# An antibody Fv against a Sarumanvirus acyl carrier protein

Target, the acyl carrier protein: MNNVASRILGILSTELDLEPEHLSVDHSFHFSEFETALDDEFDLLSGAVVYEFMSVRDMASRIERVLA

Starting binder: VH: QVQLVQSGGEVKKPGASVKVSCKASGYTFTDHIISWVRQAPGQGLEWMGWINPSKGTTNYEQKFQGRVTMTTDTSTGTAYMELRSLTSDDTAVYYCARIPRSSRRGPDGFGDVVWGQGTTVTVSS VL: DIQLTQSPDSLAVSLGERATINCKSSQSLTDEEVNKSYIAWYQQKPGQPPKLLIYWGSTRASGVPDRFSGSGSGTDFTLTISSLQAEDVAVYYCQQYWTRKLTFGGGTKVDIK

Modelled complex:
Amino acid sequence: MNNVASRILGILSTELDLEPEHLSVDHSFHFSEFETALDDEFDLLSGAVVYEFMSVRDMASRIERVLA
Amino acid sequence: QVQLVQSGGEVKKPGASVKVSCKASGYTFTDHIISWVRQAPGQGLEWMGWINPSKGTTNYEQKFQGRVTMTTDTSTGTAYMELRSLTSDDTAVYYCARIPRSSRRGPDGFGDVVWGQGTTVTVSS
Amino acid sequence: DIQLTQSPDSLAVSLGERATINCKSSQSLTDEEVNKSYIAWYQQKPGQPPKLLIYWGSTRASGVPDRFSGSGSGTDFTLTISSLQAEDVAVYYCQQYWTRKLTFGGGTKVDIK
């Protein structure tokens, strides 16, 4: 299963030790803190995604672009 | 020192298959992607696909989907590219290239690409 | 899928003169929010694998001389050799990595006039 946004939320839930109901696609994070986990999850080439402060929805959109 | 050493040249008949190897050394094999690129005589570079050794996941160029299989043996640090149903149009030099997978695993990211020496495959009747 | 068109197919330039190679993409390769272009340039000499010259559109790879520069944005990109040297005779390729499909341009052969 597994749209990109839900996979990102899963990583955040694990890394931050938060329950899933406390996370939303509209929450924003400094995604530079999760680069390794995200690159590994999505088989991303180094530098394929620039990780900055943004919402989960926006990060998902960036990753979806690379996966297309 | 990072090195990719490929298997020797091969001569094949139409309809056969070829499997090219790419032995990696000097780095943690599962940290990076292996991409395969070919070049027919007098022609440009043609990307074929890549494999992520840590997961065994692949991404093939549409032209090769169904004819190519990329695999790895992580115990030996070796990547393989098999191309089936060969025709004379498949005559080319085949390259492997190591492409960084994570920004935290190399100082320049994409700037850390390393190439194998190439493997010549000749398909003739 | 992204198509890369290089021009010219071949180029002859006198020693010490400027060589200019163009690469046009069928769609934008630039993330304007971070001002990064997902394009690389390679040099290839006969019998050798390609050598990376430029990535991120304008970043020189380690050990690449200052005479090589990359520029452009959106769909139009340029590799410039400011003062051609004898050792620069080669074929040059652009490559996009905007997507996971790492396609190349058709190549530009550079010779000395």

The site spans an acidic helix (target Glu35 to Glu41), a largely nonpolar loop (Asp43 to Met54), and a helix bearing Arg62, Arg65 and Val66. Binder residues are marked VH or VL, and numbering is sequential along each chain. All structures and changes in binding here are computed, not measured.

Each variant is compared with the current lead, initially the starting binder, which has no reliably modelled position on the target.

## The CDR-H2, CDR-H3 and CDR-L3 loops

Q: Is VH Arg101Gly + VL Thr99Ile predicted to be good or bad for binding?

A: Bad, so the pair is dropped. CDR-H3 loses a positive charge and CDR-L3 a hydroxyl, but neither design docks convincingly, so contacts cannot explain the result.

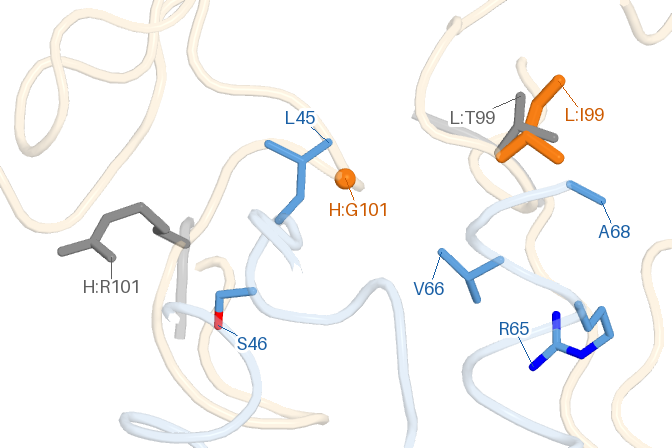
VH Arg101Gly + VL Thr99Ile near target Leu45, Ser46, Arg65 and Val66, with the old binder overlaid on the new pose (old side chains gray, new orange, target blue). Only one of the repeated predictions is pictured each time, with dashes for its possible hydrogen bonds; the text goes by what most predictions agree on, which may be fewer bonds.

Q: Is the predicted effect of VH Lys55Val + VH Thr57Asn on affinity positive, negative or null?

A: Negative, and the pair is discarded. Removing a CDR-H2 lysine may be costly against an acidic target, though the placement remains too uncertain to tell.

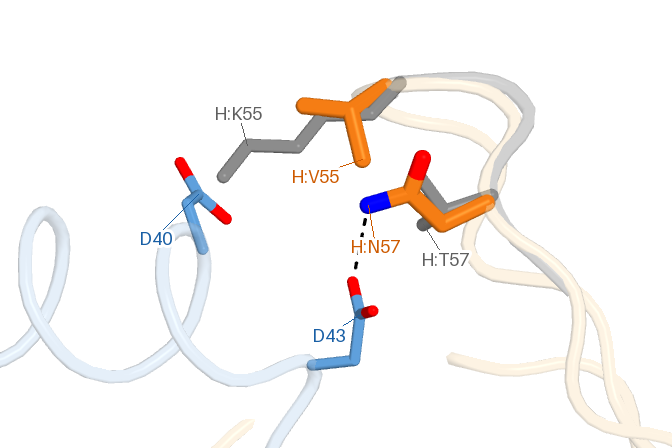
VH Lys55Val + VH Thr57Asn near target Asp40 and Asp43, with the old binder overlaid on the new pose.

Q: How does VH Ser102Leu alter the modelled interaction?

A: It leaves it essentially unaltered, and the lead stands. CDR-H3 gains a nonpolar side chain, but there is still no dependable pose in which to judge it.

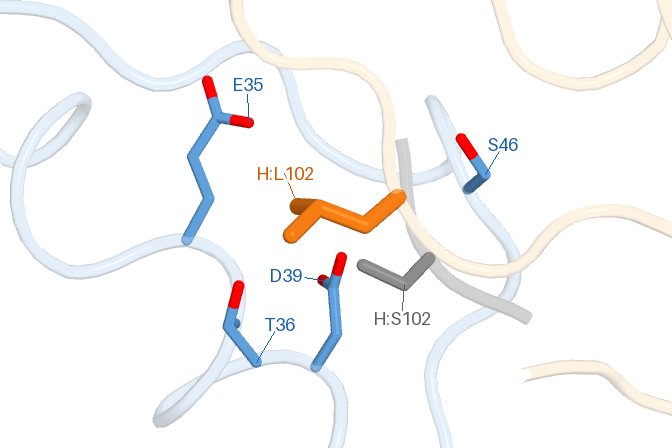
VH Ser102Leu near target Glu35, Thr36, Asp39 and Ser46.

## CDR-L1 and the target's charged residues

Q: Could you check whether VL Glu33Arg is predicted to bind better than the current lead?

A: Yes, it is, and it becomes the lead. A credible pose now appears, in which VL Arg33 forms a salt bridge with target Glu52 and rests against Met54. These contacts plausibly outweigh the like charge of nearby target Arg62.

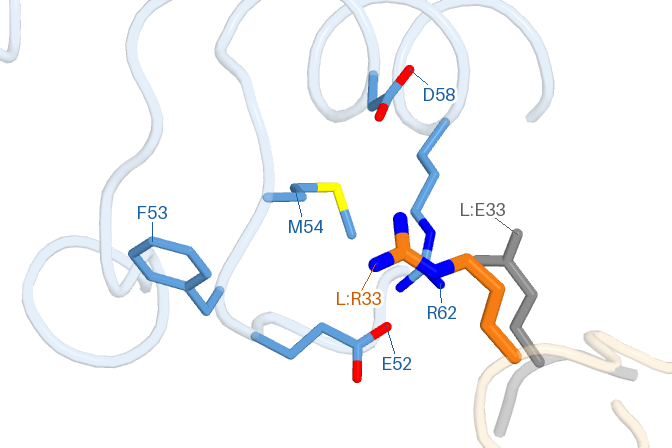
VL Glu33Arg with target Glu52, Met54, Asp58 and Arg62.

Q: Should we expect VH Arg101Lys + VL Asp31Glu to bind worse than the current lead?

A: Yes, far worse, so we set it aside. In the lead, VH Arg101 pairs with target Asp40 and VL Asp31 with target Arg62. Both mutations preserve charge, yet the pose becomes unreliable, suggesting that reach or shape matters at one or both positions.

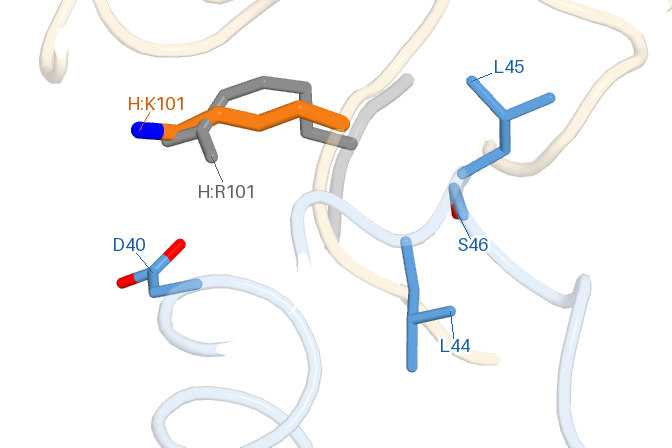
VH Arg101Lys with target Asp40, Leu44, Leu45 and Ser46.

## CDR-H3, CDR-L3 and their neighbours along the target loop

Q: Good or bad for predicted binding: VH Pro107Trp + VL Arg100Gln?

A: Good, and both are carried forward. VL Arg100 hydrogen-bonds to the backbone of target Phe42 and touches Val66 and Leu67. Glutamine instead bonds to the backbone of Asp43, Leu45 and Val66, nestling against Leu44, Leu45 and Val66. VH Trp107 only grazes target Ser46, as the proline grazed Gly47. The contacts point toward glutamine, but the pair's effects cannot be separated.

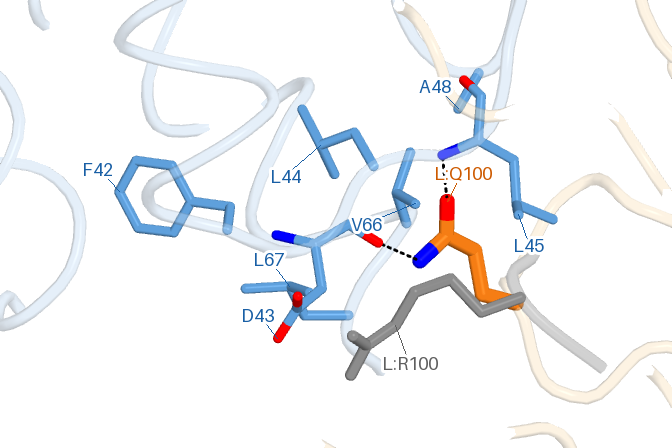
VL Arg100Gln with target Phe42, Asp43, Leu45 and Val66.

Q: Does VH Arg101Phe + VL Val34Ala have a positive, negative or null effect on computed affinity?

A: Negative, so the lead holds. Phenylalanine cannot keep the salt bridge to target Asp40, and alanine gives up the valine's packing against target Val50. VH Lys55 also loses target Asp43, while VH Trp50 gains contact with Leu45. Either mutation could be responsible.

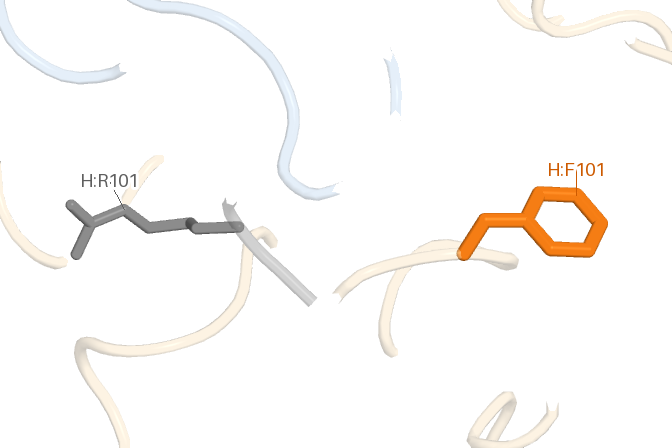
VH Arg101Phe, with the old binder overlaid on the new pose and no target residue close enough to draw.

Q: What does VH Arg104Phe + VL Asp31Gly do to the predicted interaction?

A: It diminishes it, and neither is kept. VH position 104 makes no lasting contact either way. Glycine removes the salt bridge from VL Asp31 to target Arg62, and VL Arg33 and Val34 lose target Glu52 and Val50. VL Glu32 picks up target Arg65, apparently without making up the loss.

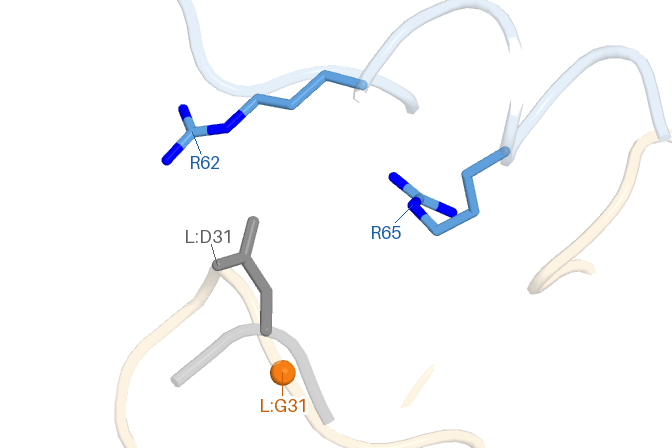
VL Asp31Gly with target Arg62 and Arg65.

Q: Is VH Gly109Lys expected to be a better binder than the current lead?

A: No, a poorer one, so glycine stays. Its backbone hydrogen-bonds to target Ser46, which the lysine merely brushes. A long side chain probably disturbs this close approach of CDR-H3.

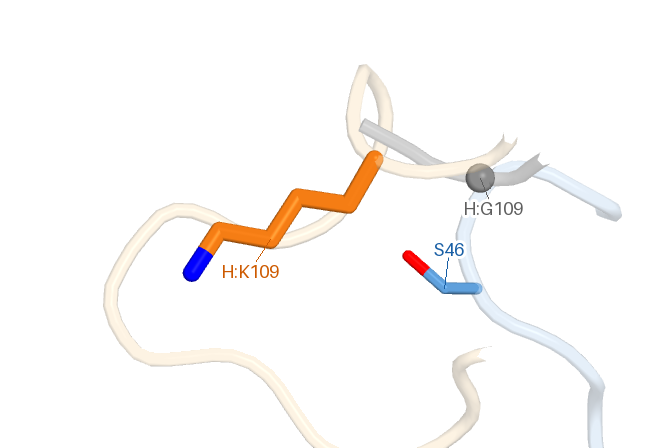
VH Gly109Lys beside target Ser46, with the old binder overlaid on the new pose.

Q: In deciding what to keep, should we expect weaker binding from VL Arg33Trp + VL Gln100Tyr?

A: Yes, much weaker, and it is rejected. The lead's VL Arg33 pairs with target Glu52 and Asp58, while VL Gln100 bonds to the target's backbone. With aromatic rings at both positions, no trustworthy pose remains. Lost charge pairing, crowding or both may be the cause.

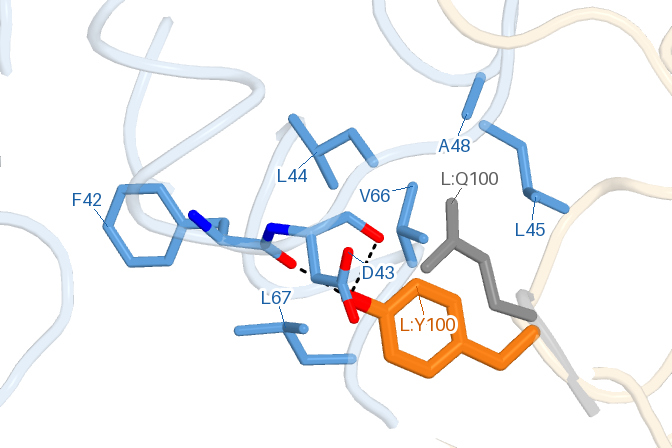
VL Gln100Tyr with target Asp43, Leu44, Leu45 and Val66.

## The acidic helix and target Leu45

Q: Is VH Ile33Val + VH Ser102Leu good or bad for modelled binding?

A: Good, making this the lead. VH position 33 contacts target Leu45 with either side chain. VH Ser102 only skims the target, whereas leucine lies against Glu35, Asp39, Leu44 and Tyr51 and makes backbone hydrogen bonds with Asp39 and Leu44. VH Arg101 and Ser103 also engage target Asp39, although VL Arg33 loses Glu52. Leucine alone made no difference in the starting binder, so any benefit may depend on the valine or on the intervening mutations.

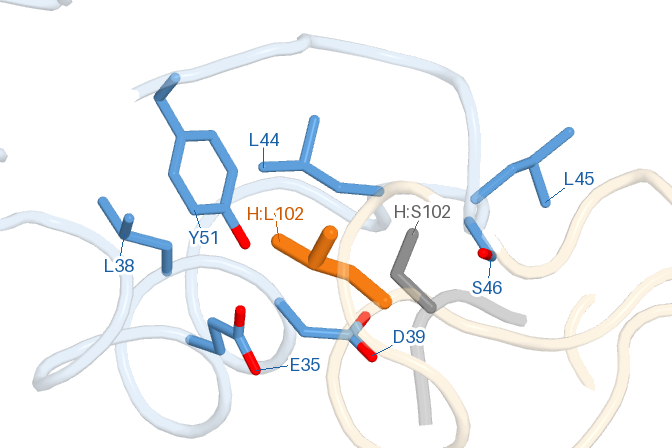
VH Ser102Leu with target Glu35, Asp39, Leu44 and Tyr51.

Q: Positive, negative or null: what is the predicted effect of VH Arg101Tyr + VH Gly106Phe?

A: Strongly negative, so the lead is unchanged. VH Arg101 bridges to target Asp39 and Asp40, and the VH Gly106 backbone bonds to target Ser46. The variant has no convincing pose, perhaps because it removes a charge while adding bulk where the loop lies close.

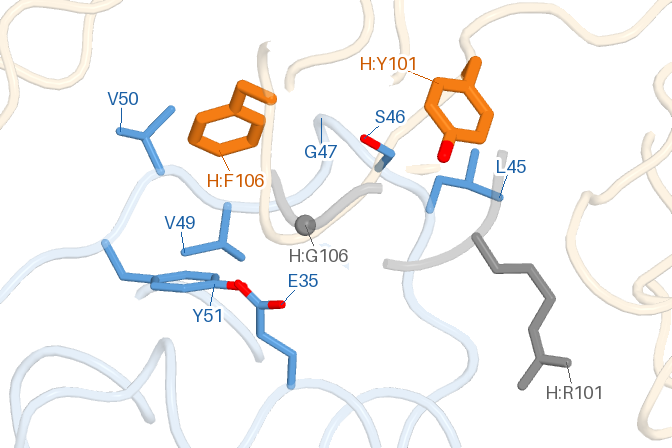
VH Arg101Tyr + VH Gly106Phe near target Glu35, Ser46, Val50 and Tyr51, with the variant overlaid on the earlier pose.

Q: How does VL Leu102Phe change the computed interaction?

A: It enhances it, and the mutation joins the lead. Both side chains sit against target Leu45. The larger ring may fill that space more snugly, though no new partner accounts for the gain.

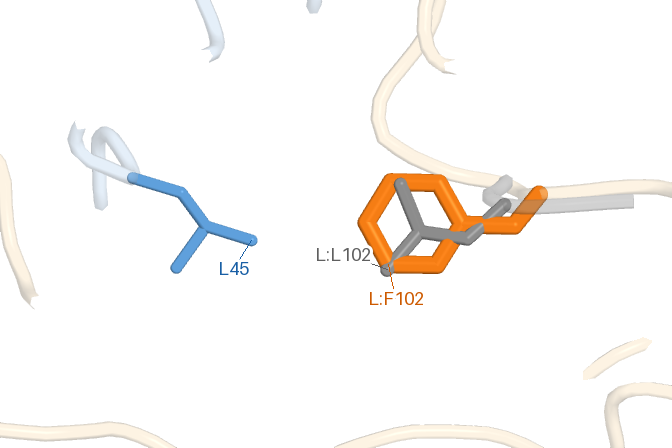
VL Leu102Phe with target Leu45.

Q: Would you check whether VH Ser103Lys + VL Arg33Asp is predicted to outperform the current lead?

A: No, they are on par, and the lead is retained. Lysine trades the serine's side-chain hydrogen bond to target Asp39 for a salt bridge with Asp40. Aspartate abandons the arginine's contacts with target Glu52, Phe53, Met54 and Asp58, but pairs with Arg62, previously a like-charged neighbour. This mixed patch may accept either charge, or the mutations may offset each other.

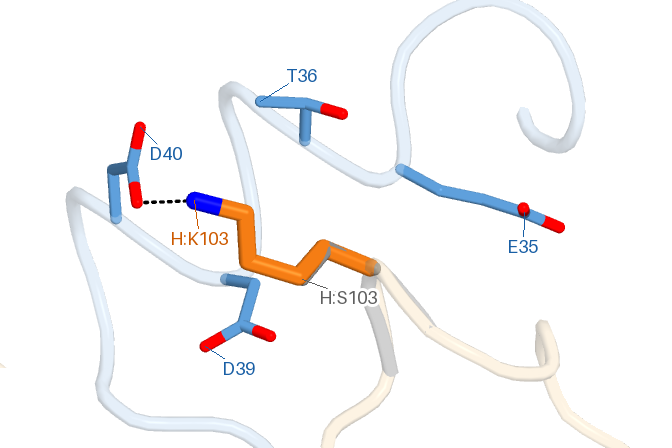
VH Ser103Lys with target Thr36, Asp39 and Asp40.

## Target Ser46 and Val66

Q: Should VH Arg105Gly be expected to bind worse than the current lead?

A: No, about the same, and it is not adopted. Either residue makes only glancing contact with target Ser46, so the side chain probably contributes little. A new backbone hydrogen bond from VH Phe110 to that serine brings no clear gain.

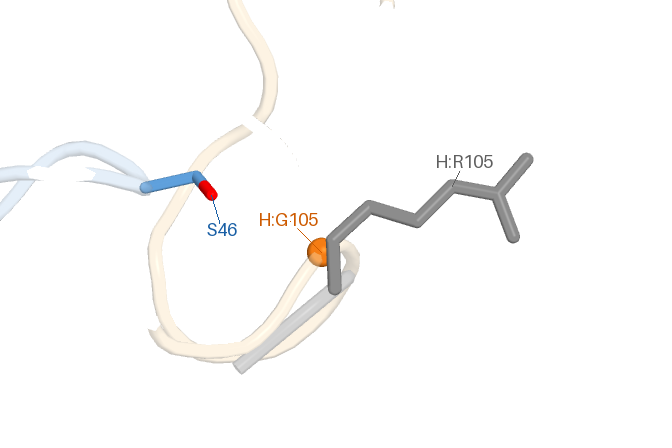
VH Arg105Gly beside target Ser46.

Q: Is VL Gln100Lys good or bad for predicted binding?

A: Very bad, so glutamine remains. Lysine keeps the bonds to target Asp43 and Val66 but loses the backbone hydrogen bond to Leu45 and the packing against Leu45 and Ala48. VH Trp50 and Ile99 lose target Leu45 too, and new contacts from VL Tyr38 and VH Leu102 do not compensate. A neutral amide, able to donate and accept hydrogen bonds, seems better suited here than a charge.

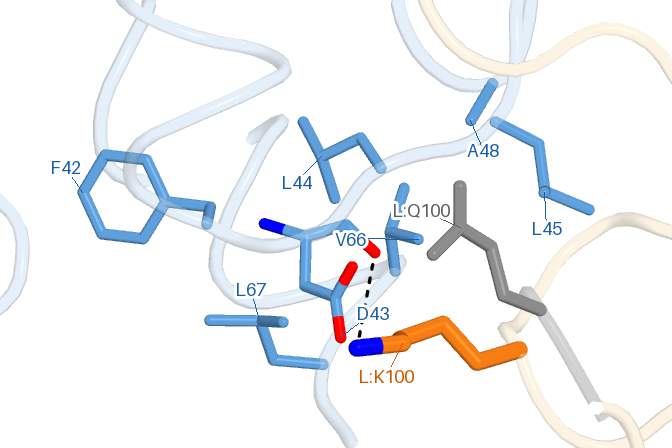
VL Gln100Lys with target Asp43, Leu45, Ala48 and Val66.

## The whole interface

The best design carries VH Ile33Val + VH Ser102Leu + VH Pro107Trp + VL Glu33Arg + VL Arg100Gln + VL Leu102Phe. It has a confidently modelled interface and is predicted to bind far better than the start.

Final binder: VH: QVQLVQSGGEVKKPGASVKVSCKASGYTFTDHVISWVRQAPGQGLEWMGWINPSKGTTNYEQKFQGRVTMTTDTSTGTAYMELRSLTSDDTAVYYCARIPRLSRRGWDGFGDVVWGQGTTVTVSS VL: DIQLTQSPDSLAVSLGERATINCKSSQSLTDERVNKSYIAWYQQKPGQPPKLLIYWGSTRASGVPDRFSGSGSGTDFTLTISSLQAEDVAVYYCQQYWTQKFTFGGGTKVDIK

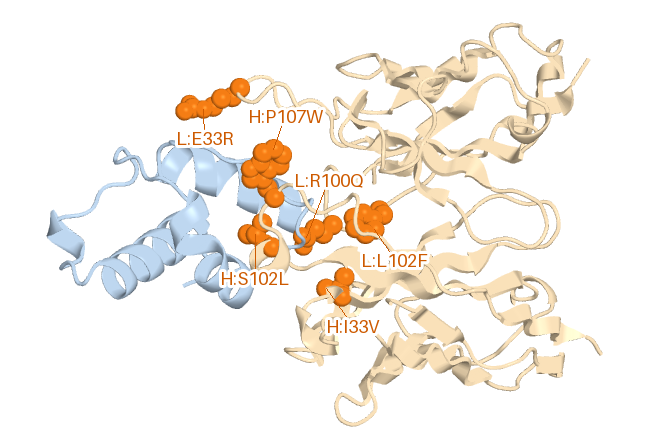
The final complex, with the target pale blue, the binder pale orange and side chains that differ from the start as orange spheres.

The predictions favor a nonpolar enclosure for target Leu45, built from VH Val33, Trp50 and Ile99 and VL Phe102, with VL Gln100 bonding to the adjoining backbone. VH Leu102 and Trp107 extend the packing to target Leu44, Val50 and Tyr51, although each arrived with another mutation.

Around that core, they favor matched charges: VH Arg101 for target Asp39 and Asp40, VH Lys55 for target Asp43, and VL Asp31 for target Arg62. Arginine beats glutamate at VL position 33, though aspartate is tolerated there alongside VH Lys103.

They disfavor lysine at VL position 100 or VH position 109, and they suggest keeping glycine where CDR-H3 runs against target Ser46, at VH positions 106 and 109. Replacing VH Arg101 or VL Asp31 also looks unwise: every variant that does so is predicted to bind worse, even with charge preserved, though each carries a second mutation.